Designing a minibinder against the ribosomal silencing factor RsfS

The site on RsfS from Planctomycetota posed a problem of mixed chemistry. Tryptophan, valine and leucine side chains lay close to charged groups and polar loops, so a binder had to cover oily surface while leaving nearby polar atoms with either water or a hydrogen-bond partner. All structures and outcomes described here were computed with a structural model, and are plausible but untested predictions.

Target sequence: MTQGRSTDRPFTWNHMMSRSRSNADPSEILAFATDAAKVLRDDKCDEVTLLDVRGLSQVSDFVLIASGTSERQMKTAAQSVEDLGKERGTPHYKSTRDTGTTWIVVDFVETVVHLFEPDHRLYYDLESLWSEGRKVNWD

Starting binder sequence: MIYTETYTGERGDITAMILLIFDEESKTVNIYLYRYDKKTGKLVAKKYHVSYEDYEIILDILKEIAER

This is the structural model for those sequences.
Amino acid sequence: MTQGRSTDRPFTWNHMMSRSRSNADPSEILAFATDAAKVLRDDKCDEVTLLDVRGLSQVSDFVLIASGTSERQMKTAAQSVEDLGKERGTPHYKSTRDTGTTWIVVDFVETVVHLFEPDHRLYYDLESLWSEGRKVNWD
Amino acid sequence: MIYTETYTGERGDITAMILLIFDEESKTVNIYLYRYDKKTGKLVAKKYHVSYEDYEIILDILKEIAER
């Protein structure tokens, strides 16, 4: 039996959901992003970097990137920023669910949070793709 | 079983391609991003390895980056 090419697809490409911005003021969006960075630091993430991508991205304002120490710690940090979103009335739109992945994404639309195992952060080098983004002082 | 999808785009001197290679056995996707600047001759090539559950989120991010 040949394991050849197949037209079977795991799922459709039709994105029925609309990703839309919140009603938050720009200052509230910045405040959320900076507070999310502080949450990641408090949860012991390393190299917490907040990038201002307004004018570079058509949808997002900020990209927040941090390194975790384990999948468990990264899942805890992801939950913490999700909880912050609920408290601020800006719940996340989507998050990754892959067990065993070394890359967690929590998408708040205006702010997108990336948590990486350190080796995968270096390998994927997502920061170079946002190299024109301005680093934000969030401390 | 292996299944592929390709997205391409052009804007000015930039051409981009995103190639998805789906592996049904492992339930994972390899995502290749290629972006070529004709003016400078610079090629950016990145590879991402993600699950079937998560690949759409990652693809949306990469499409946004490629469209810059």

The 68-residue binder met the target mainly through its fourth strand and its helix. Each mutant carried one or more swaps in the binder and was compared with the parent sequence, meaning the best design up to that point.

Mutant 1 combined I2V, F22M and E53Y. Ile2, on the first strand, had grazed target Ser6, and loop residue Glu53 had grazed target Arg97 and Asp98, while Phe22 on the second strand had no consistent target contact. Predicted affinity fell. The mutant could not be placed reliably on the target, and such faint original contacts did not explain the loss.

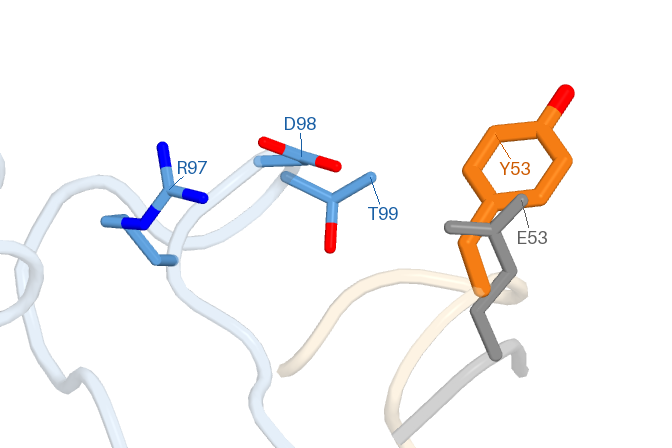
E53Y beside target Arg97, Asp98 and Thr99, with the old side chain gray, the new one orange and target residues blue. The close-ups each come from a single predicted structure, whose polar contacts are dashed; the text counts only contacts that most of the models share.

Mutant 2 carried E24V, Y48I and Y55G. Only Tyr48, on the fourth strand, had steadily touched the target, at Trp103 and Tyr124. The set was computed to be unfavorable, and its binding geometry was uncertain. Losing the aromatic ring may have cost packing, while glycine at position 55 may have loosened the helix.

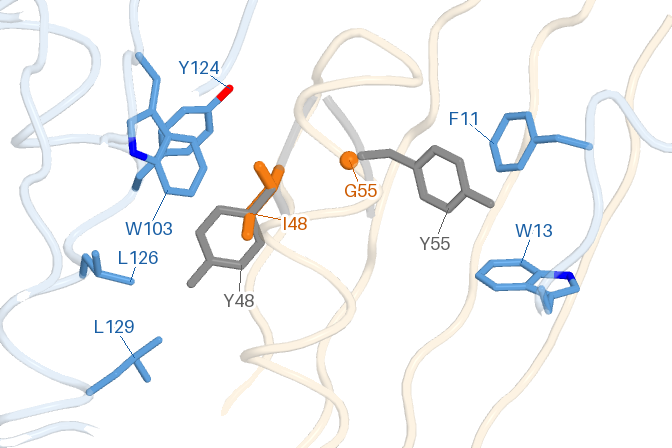
Y48I and Y55G, overlaid on the parent's pose, with target Phe11, Trp13, Trp103 and Tyr124.

Mutant 3 had the single swap I58D, at a helix residue that had rested against target Trp103. It was a poorer predicted binder. No dependable arrangement emerged, but aspartate was probably a costly neighbor for an indole ring, since burying a carboxylate strips away its water.

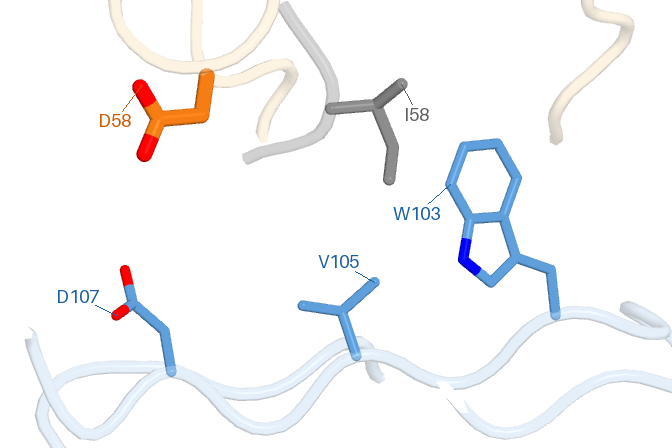
I58D, overlaid on the parent's pose, near target Trp103, Val105 and Asp107.

Mutant 4 introduced E24F in a loop, where the glutamate had made no lasting target contact. Predicted affinity was about unchanged, and the parent sequence was kept. The placement was uncertain, giving no evidence that the new ring had found a partner.

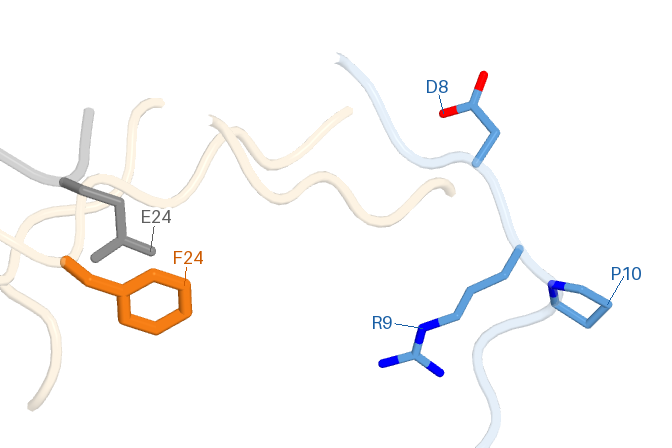
E24F with target Asp8, Arg9 and Pro10.

Mutant 5 brought together I2Q, E5Q and D54H. On the first strand, Ile2 had brushed target Ser6 and Glu5 had formed a salt bridge with target Arg9. Helix residue Asp54 had lain against target Thr96, Arg97 and Asp98, hydrogen bonding to the backbone there. Predicted affinity fell, and the new contacts could not be established. Losing the salt bridge or those hydrogen bonds could have been responsible.

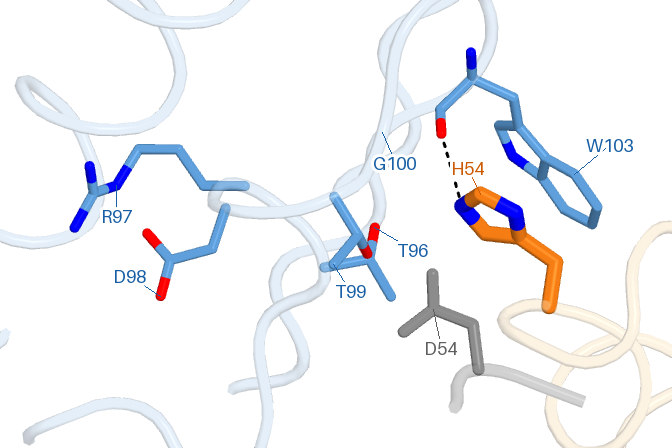
D54H near target Thr96, Arg97, Asp98 and Trp103.

Mutant 6 contained V50T, S51Y and I61E. On the fourth strand, Val50 had touched target Trp103 and Ser51 had hydrogen bonded to target Asp98, while helix residue Ile61 had met target Val105. These swaps were computed to be unfavorable, with no clear bound position. Making two hydrophobic contact residues polar was a plausible cause, though the bulky tyrosine could also have interfered.

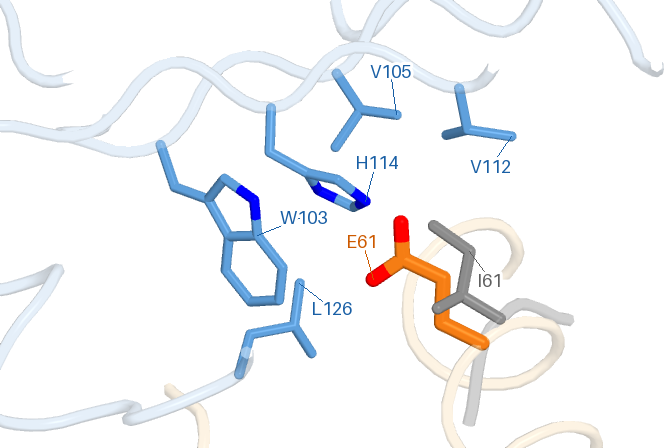
I61E, overlaid on the parent's pose, near target Trp103, Val105 and His114.

Mutant 7 combined L19N, D54L and R68Q. Leu19, on the second strand, had no regular target partner, and Asp54 had bonded to the backbone of target Arg97 and Asp98. The terminal Arg68 had leaned on target Leu56 and Trp130 and bonded to the backbone of target Leu129. The result was a poorer predicted binder. With its geometry unresolved, no single swap could be blamed, although asparagine at position 19 might have disturbed the binder's own fold.

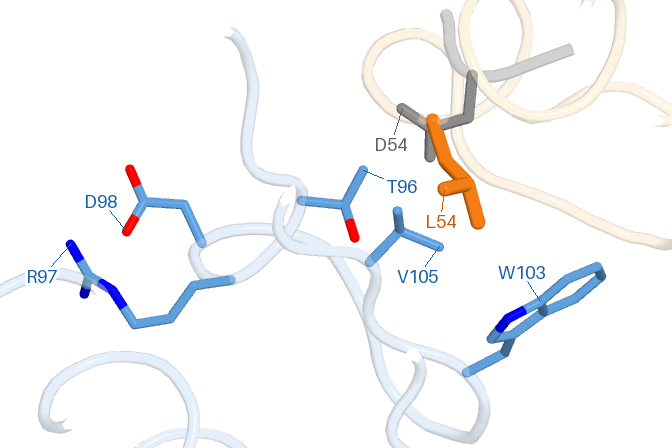
D54L with target Thr96, Arg97, Asp98, Trp103 and Val105.

Mutant 8 carried H49S, Y55D and I57D. His49, on the fourth strand, had made a backbone hydrogen bond to target Tyr124. In the helix, Tyr55 had no steady target contact, whereas Ile57 had nestled against target Lys94, Ser95, Thr96 and Val105. Predicted affinity fell, leaving the starting design as the parent sequence. No trustworthy placement was found, and putting a charge at the packed position 57 was one likely cause of the loss.

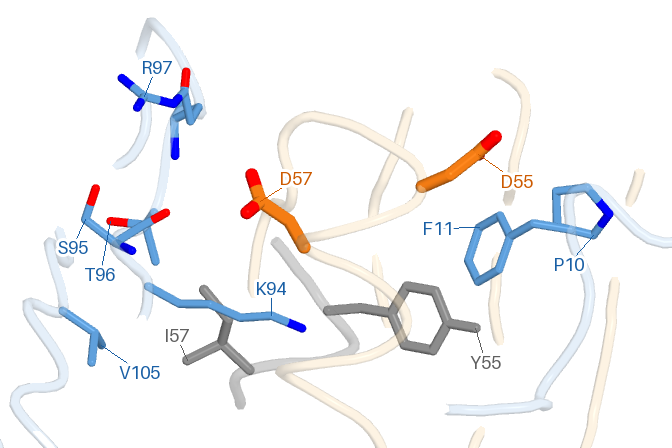
I57D and Y55D, overlaid on the parent's pose, with target Phe11, Lys94, Thr96 and Val105.

Mutant 9 altered the end of the helix and the tail with E64D, I65V and R68Y. Glu64 had hydrogen bonded to target Ser57, Ile65 had covered target Leu129 and Trp130, and Arg68 had met target Leu56 and Trp130. Predicted affinity rose, and this mutant became the parent sequence. The binder shifted but kept those contacts, and Asp64 additionally touched target Trp130 and bonded to the backbone of target Gln58. Shorter side chains at 64 and 65 may have let the helix sit closer, though the swaps were not tested separately.

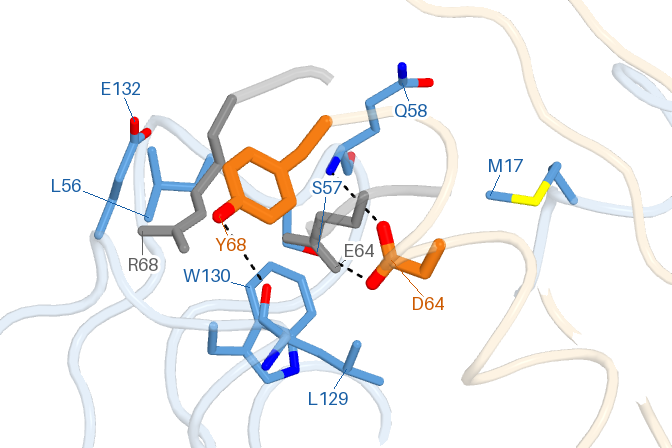
E64D and R68Y with target Leu56, Ser57, Gln58 and Trp130.

Mutant 10 made one swap, Y68Q. The tyrosine had rested on target Leu56 and Trp130 and hydrogen bonded to the backbone of target Leu129. The swap was computed to be favorable and was carried forward. The binder moved again, yet glutamine kept the same partners, so the contacts did not explain the gain. An aromatic ring was apparently unnecessary here.

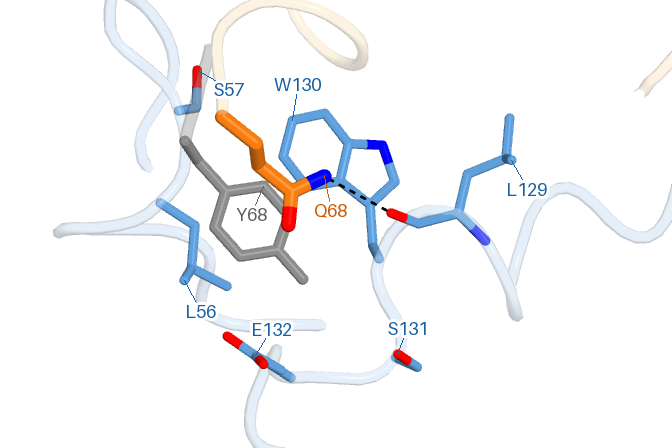
Y68Q beside target Leu56, Leu129 and Trp130.

Mutant 11 changed the helix with K63M, D64E and V65I. Lys63 had touched target Trp13, Asp64 had engaged target Ser57, Gln58 and Trp130, and Val65 had sat against target Leu129 and Trp130. Predicted affinity fell sharply, and the binder's position became uncertain. Restoring the longer side chains at 64 and 65 may have spoiled a close fit, but K63M could have contributed too.

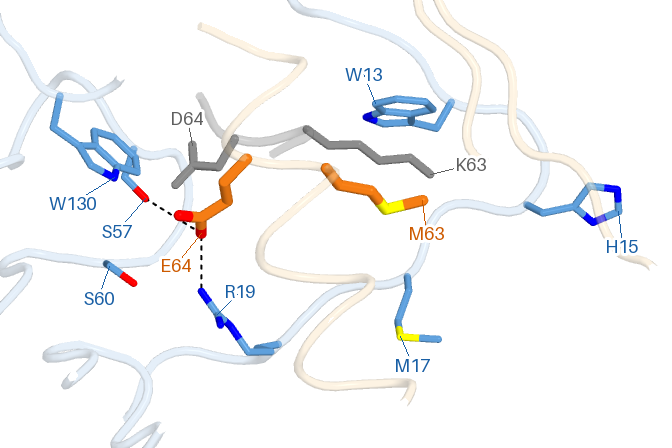
D64E and K63M with target Trp13, Ser57 and Trp130.

Mutant 12 introduced D60F in the helix, where aspartate had only skimmed target Arg19 and Lys94. It was a better predicted binder and became the parent sequence. Phe60 settled against target Arg19 and Val59, probably covering nonpolar surface that aspartate could not use. As the binder shifted, Asp64 reached target Val59, and Asp54 gained a hydrogen bond to target Thr99 and escaped the like charge of target Asp98. Binder Tyr7 and Ile18 lost contact with target Trp13.

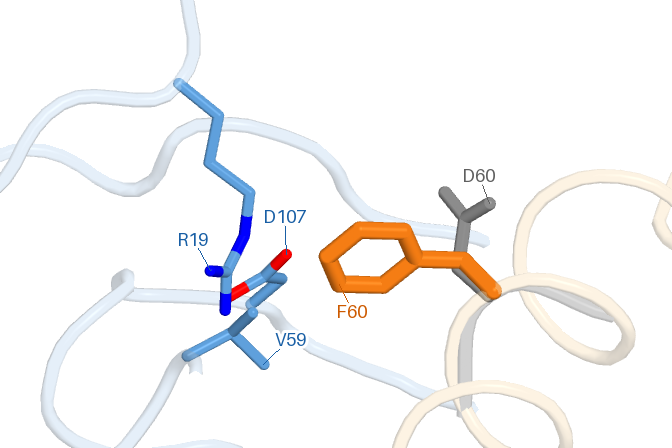
D60F, with the earlier binder overlaid on the mutant's pose, near target Arg19, Val59 and Asp107.

Mutant 13 contained F22Y, S26E and D54L. Phe22 and loop residue Ser26 had lacked stable target contacts, while Asp54 had touched target Thr96 and bonded to target Thr99. Predicted affinity rose, and all three swaps were kept. Leu54 packed against target Trp103 and Val105, whereas Tyr22 and Glu26 found no steady partners. In the adjusted pose, binder Lys46, Tyr48 and Phe60 reached target Ser128, Leu126 and Met16 respectively, while binder Ile61 and Asp64 gave up some packing. Leucine's hydrophobic fit was a plausible explanation, though it was not isolated. D54L had also appeared in the unfavorable mutant 7, so the accompanying swaps or the different parent sequence evidently mattered.

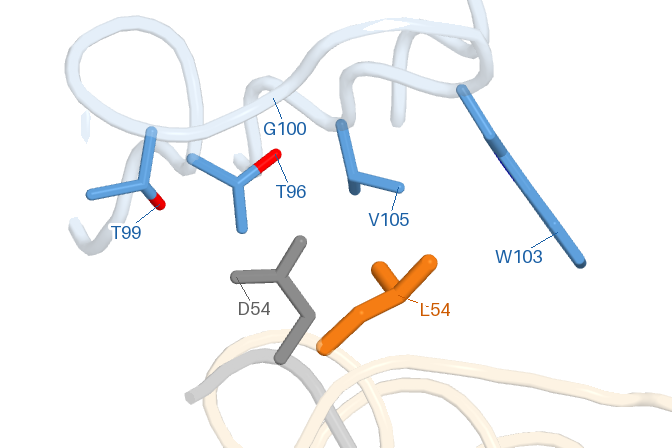
D54L with target Thr96, Thr99, Trp103 and Val105.

Mutant 14 combined I57A, F60I and D64Y along the helix. Ile57 had met target Lys94 and Val105, Phe60 had covered target Met16, Arg19 and Val59, and Asp64 had bonded to target Ser57 and Gln58. This was a far poorer predicted binder, with no reliable placement. Smaller side chains at 57 and 60 probably reduced packing, and tyrosine was unlikely to reproduce the short reach of aspartate's hydrogen bonds.

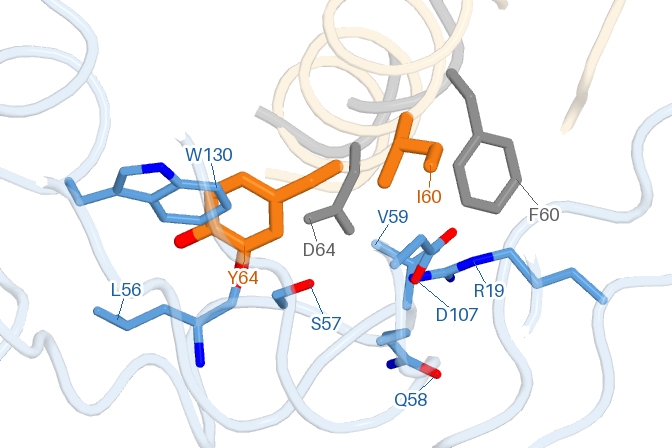
D64Y and F60I with target Arg19, Ser57, Gln58 and Val59.

Mutant 15 carried K46L, L54M and D64E. Lys46, on the fourth strand, had formed a salt bridge with target Asp125 and a hydrogen bond with target Ser128. Leu54 had touched target Trp103 and Val105, and Asp64 had held the target loop from Ser57 to Val59. The combination was computed to be strongly unfavorable, and its contacts were unresolved. D64E again accompanied a large loss, suggesting that length mattered, but the missing salt bridge or the more flexible methionine could also have been responsible.

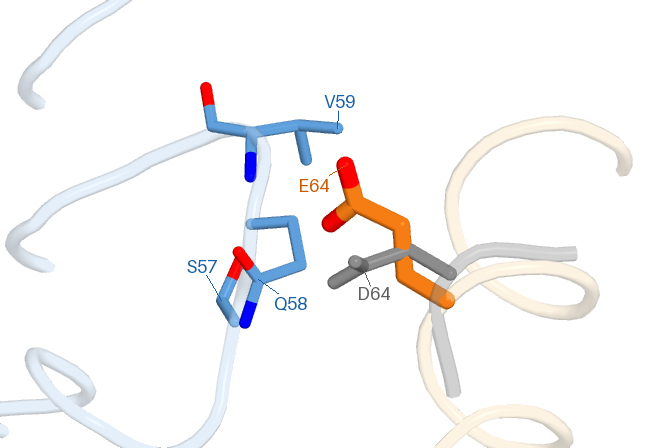
D64E, overlaid on the parent's pose, beside target Ser57, Gln58 and Val59.

Mutant 16 had the single swap Y3M, on the first strand, where tyrosine had lain against target Arg9. Predicted affinity stayed about level, and the swap was not adopted. Methionine made no consistent target contact, and binder Glu5 lost its packing against target Arg5, which suggested that these packing contacts contributed little.

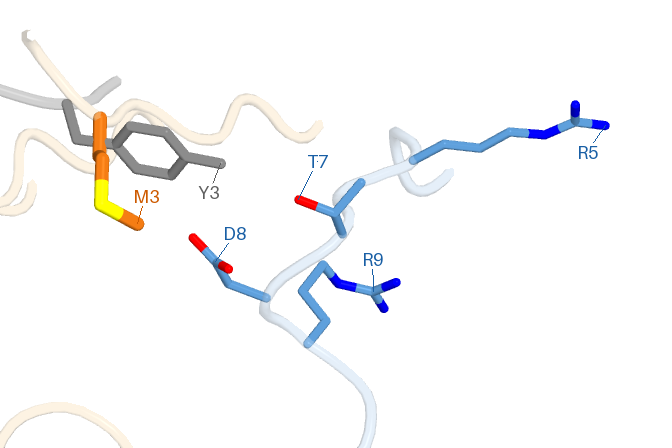
Y3M near target Arg5, Thr7, Asp8 and Arg9.

Mutant 17 brought together T8N, Y48V and I61K. Thr8, on the first strand, had hydrogen bonded to the backbone of target Thr2. Tyr48 had fitted against target Trp103, Tyr124 and Leu126, and Ile61 had touched target Trp130. Predicted affinity fell steeply, and no convincing bound arrangement remained. Valine probably could not fill the ring's space, and lysine would have put a charge beside hydrophobic surface, although neither effect could be separated from that of T8N.

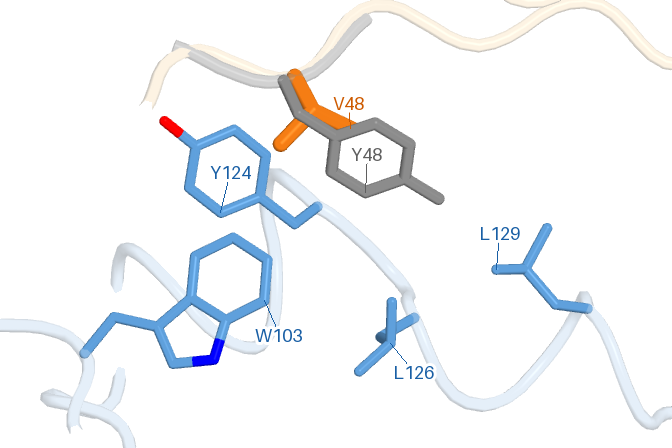
Y48V, overlaid on the parent's pose, near target Trp103, Tyr124, Leu126 and Leu129.

The best design overall was mutant 13, a far better predicted binder than the start, with a confidently modelled interface. It differed from the starting sequence by F22Y, S26E, D54L, D60F, E64D, I65V and R68Q.

Final binder sequence: MIYTETYTGERGDITAMILLIYDEEEKTVNIYLYRYDKKTGKLVAKKYHVSYELYEIILFILKDVAEQ

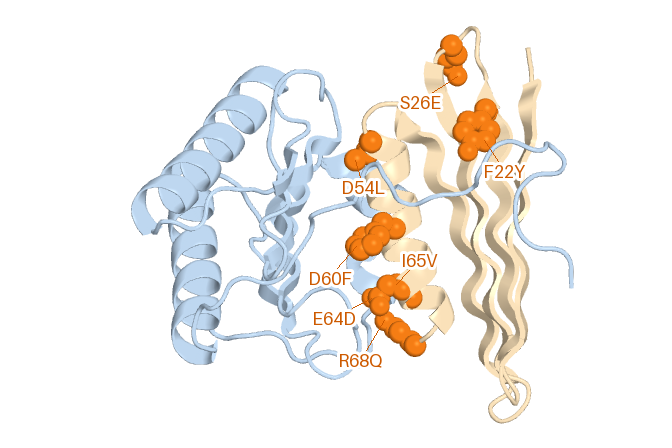
The whole final complex, with the target pale blue, the binder pale orange and side chains that differ from the start as orange spheres.

The predictions favored a binder with a broad hydrophobic face. Aromatic Tyr48 and aliphatic Val50, Leu54, Ile57 and Ile58 covered the patch around target Trp103 and Val105, while Ile61 and Val65 met target Trp130. A phenylalanine at binder position 60 extended this face to target Met16, Arg19 and Val59. Single swaps supported hydrophobic residues over aspartate at 58 and 60; the other preferences on this face rested on combined swaps and modelled contacts.

Around that face, the predictions favored well-placed polar groups: a short aspartate at 64 for target Ser57 and Gln58, a lysine at 46 for target Asp125, and glutamine over tyrosine at 68. Backbone hydrogen bonds also tied binder Thr6 and Thr8 to the target's N-terminal segment, and binder His49 to target Tyr124. The patterns to avoid, as far as the predictions showed, were charges within the hydrophobic face, smaller side chains at 48, 57 or 60, and a longer or bulkier residue at 64.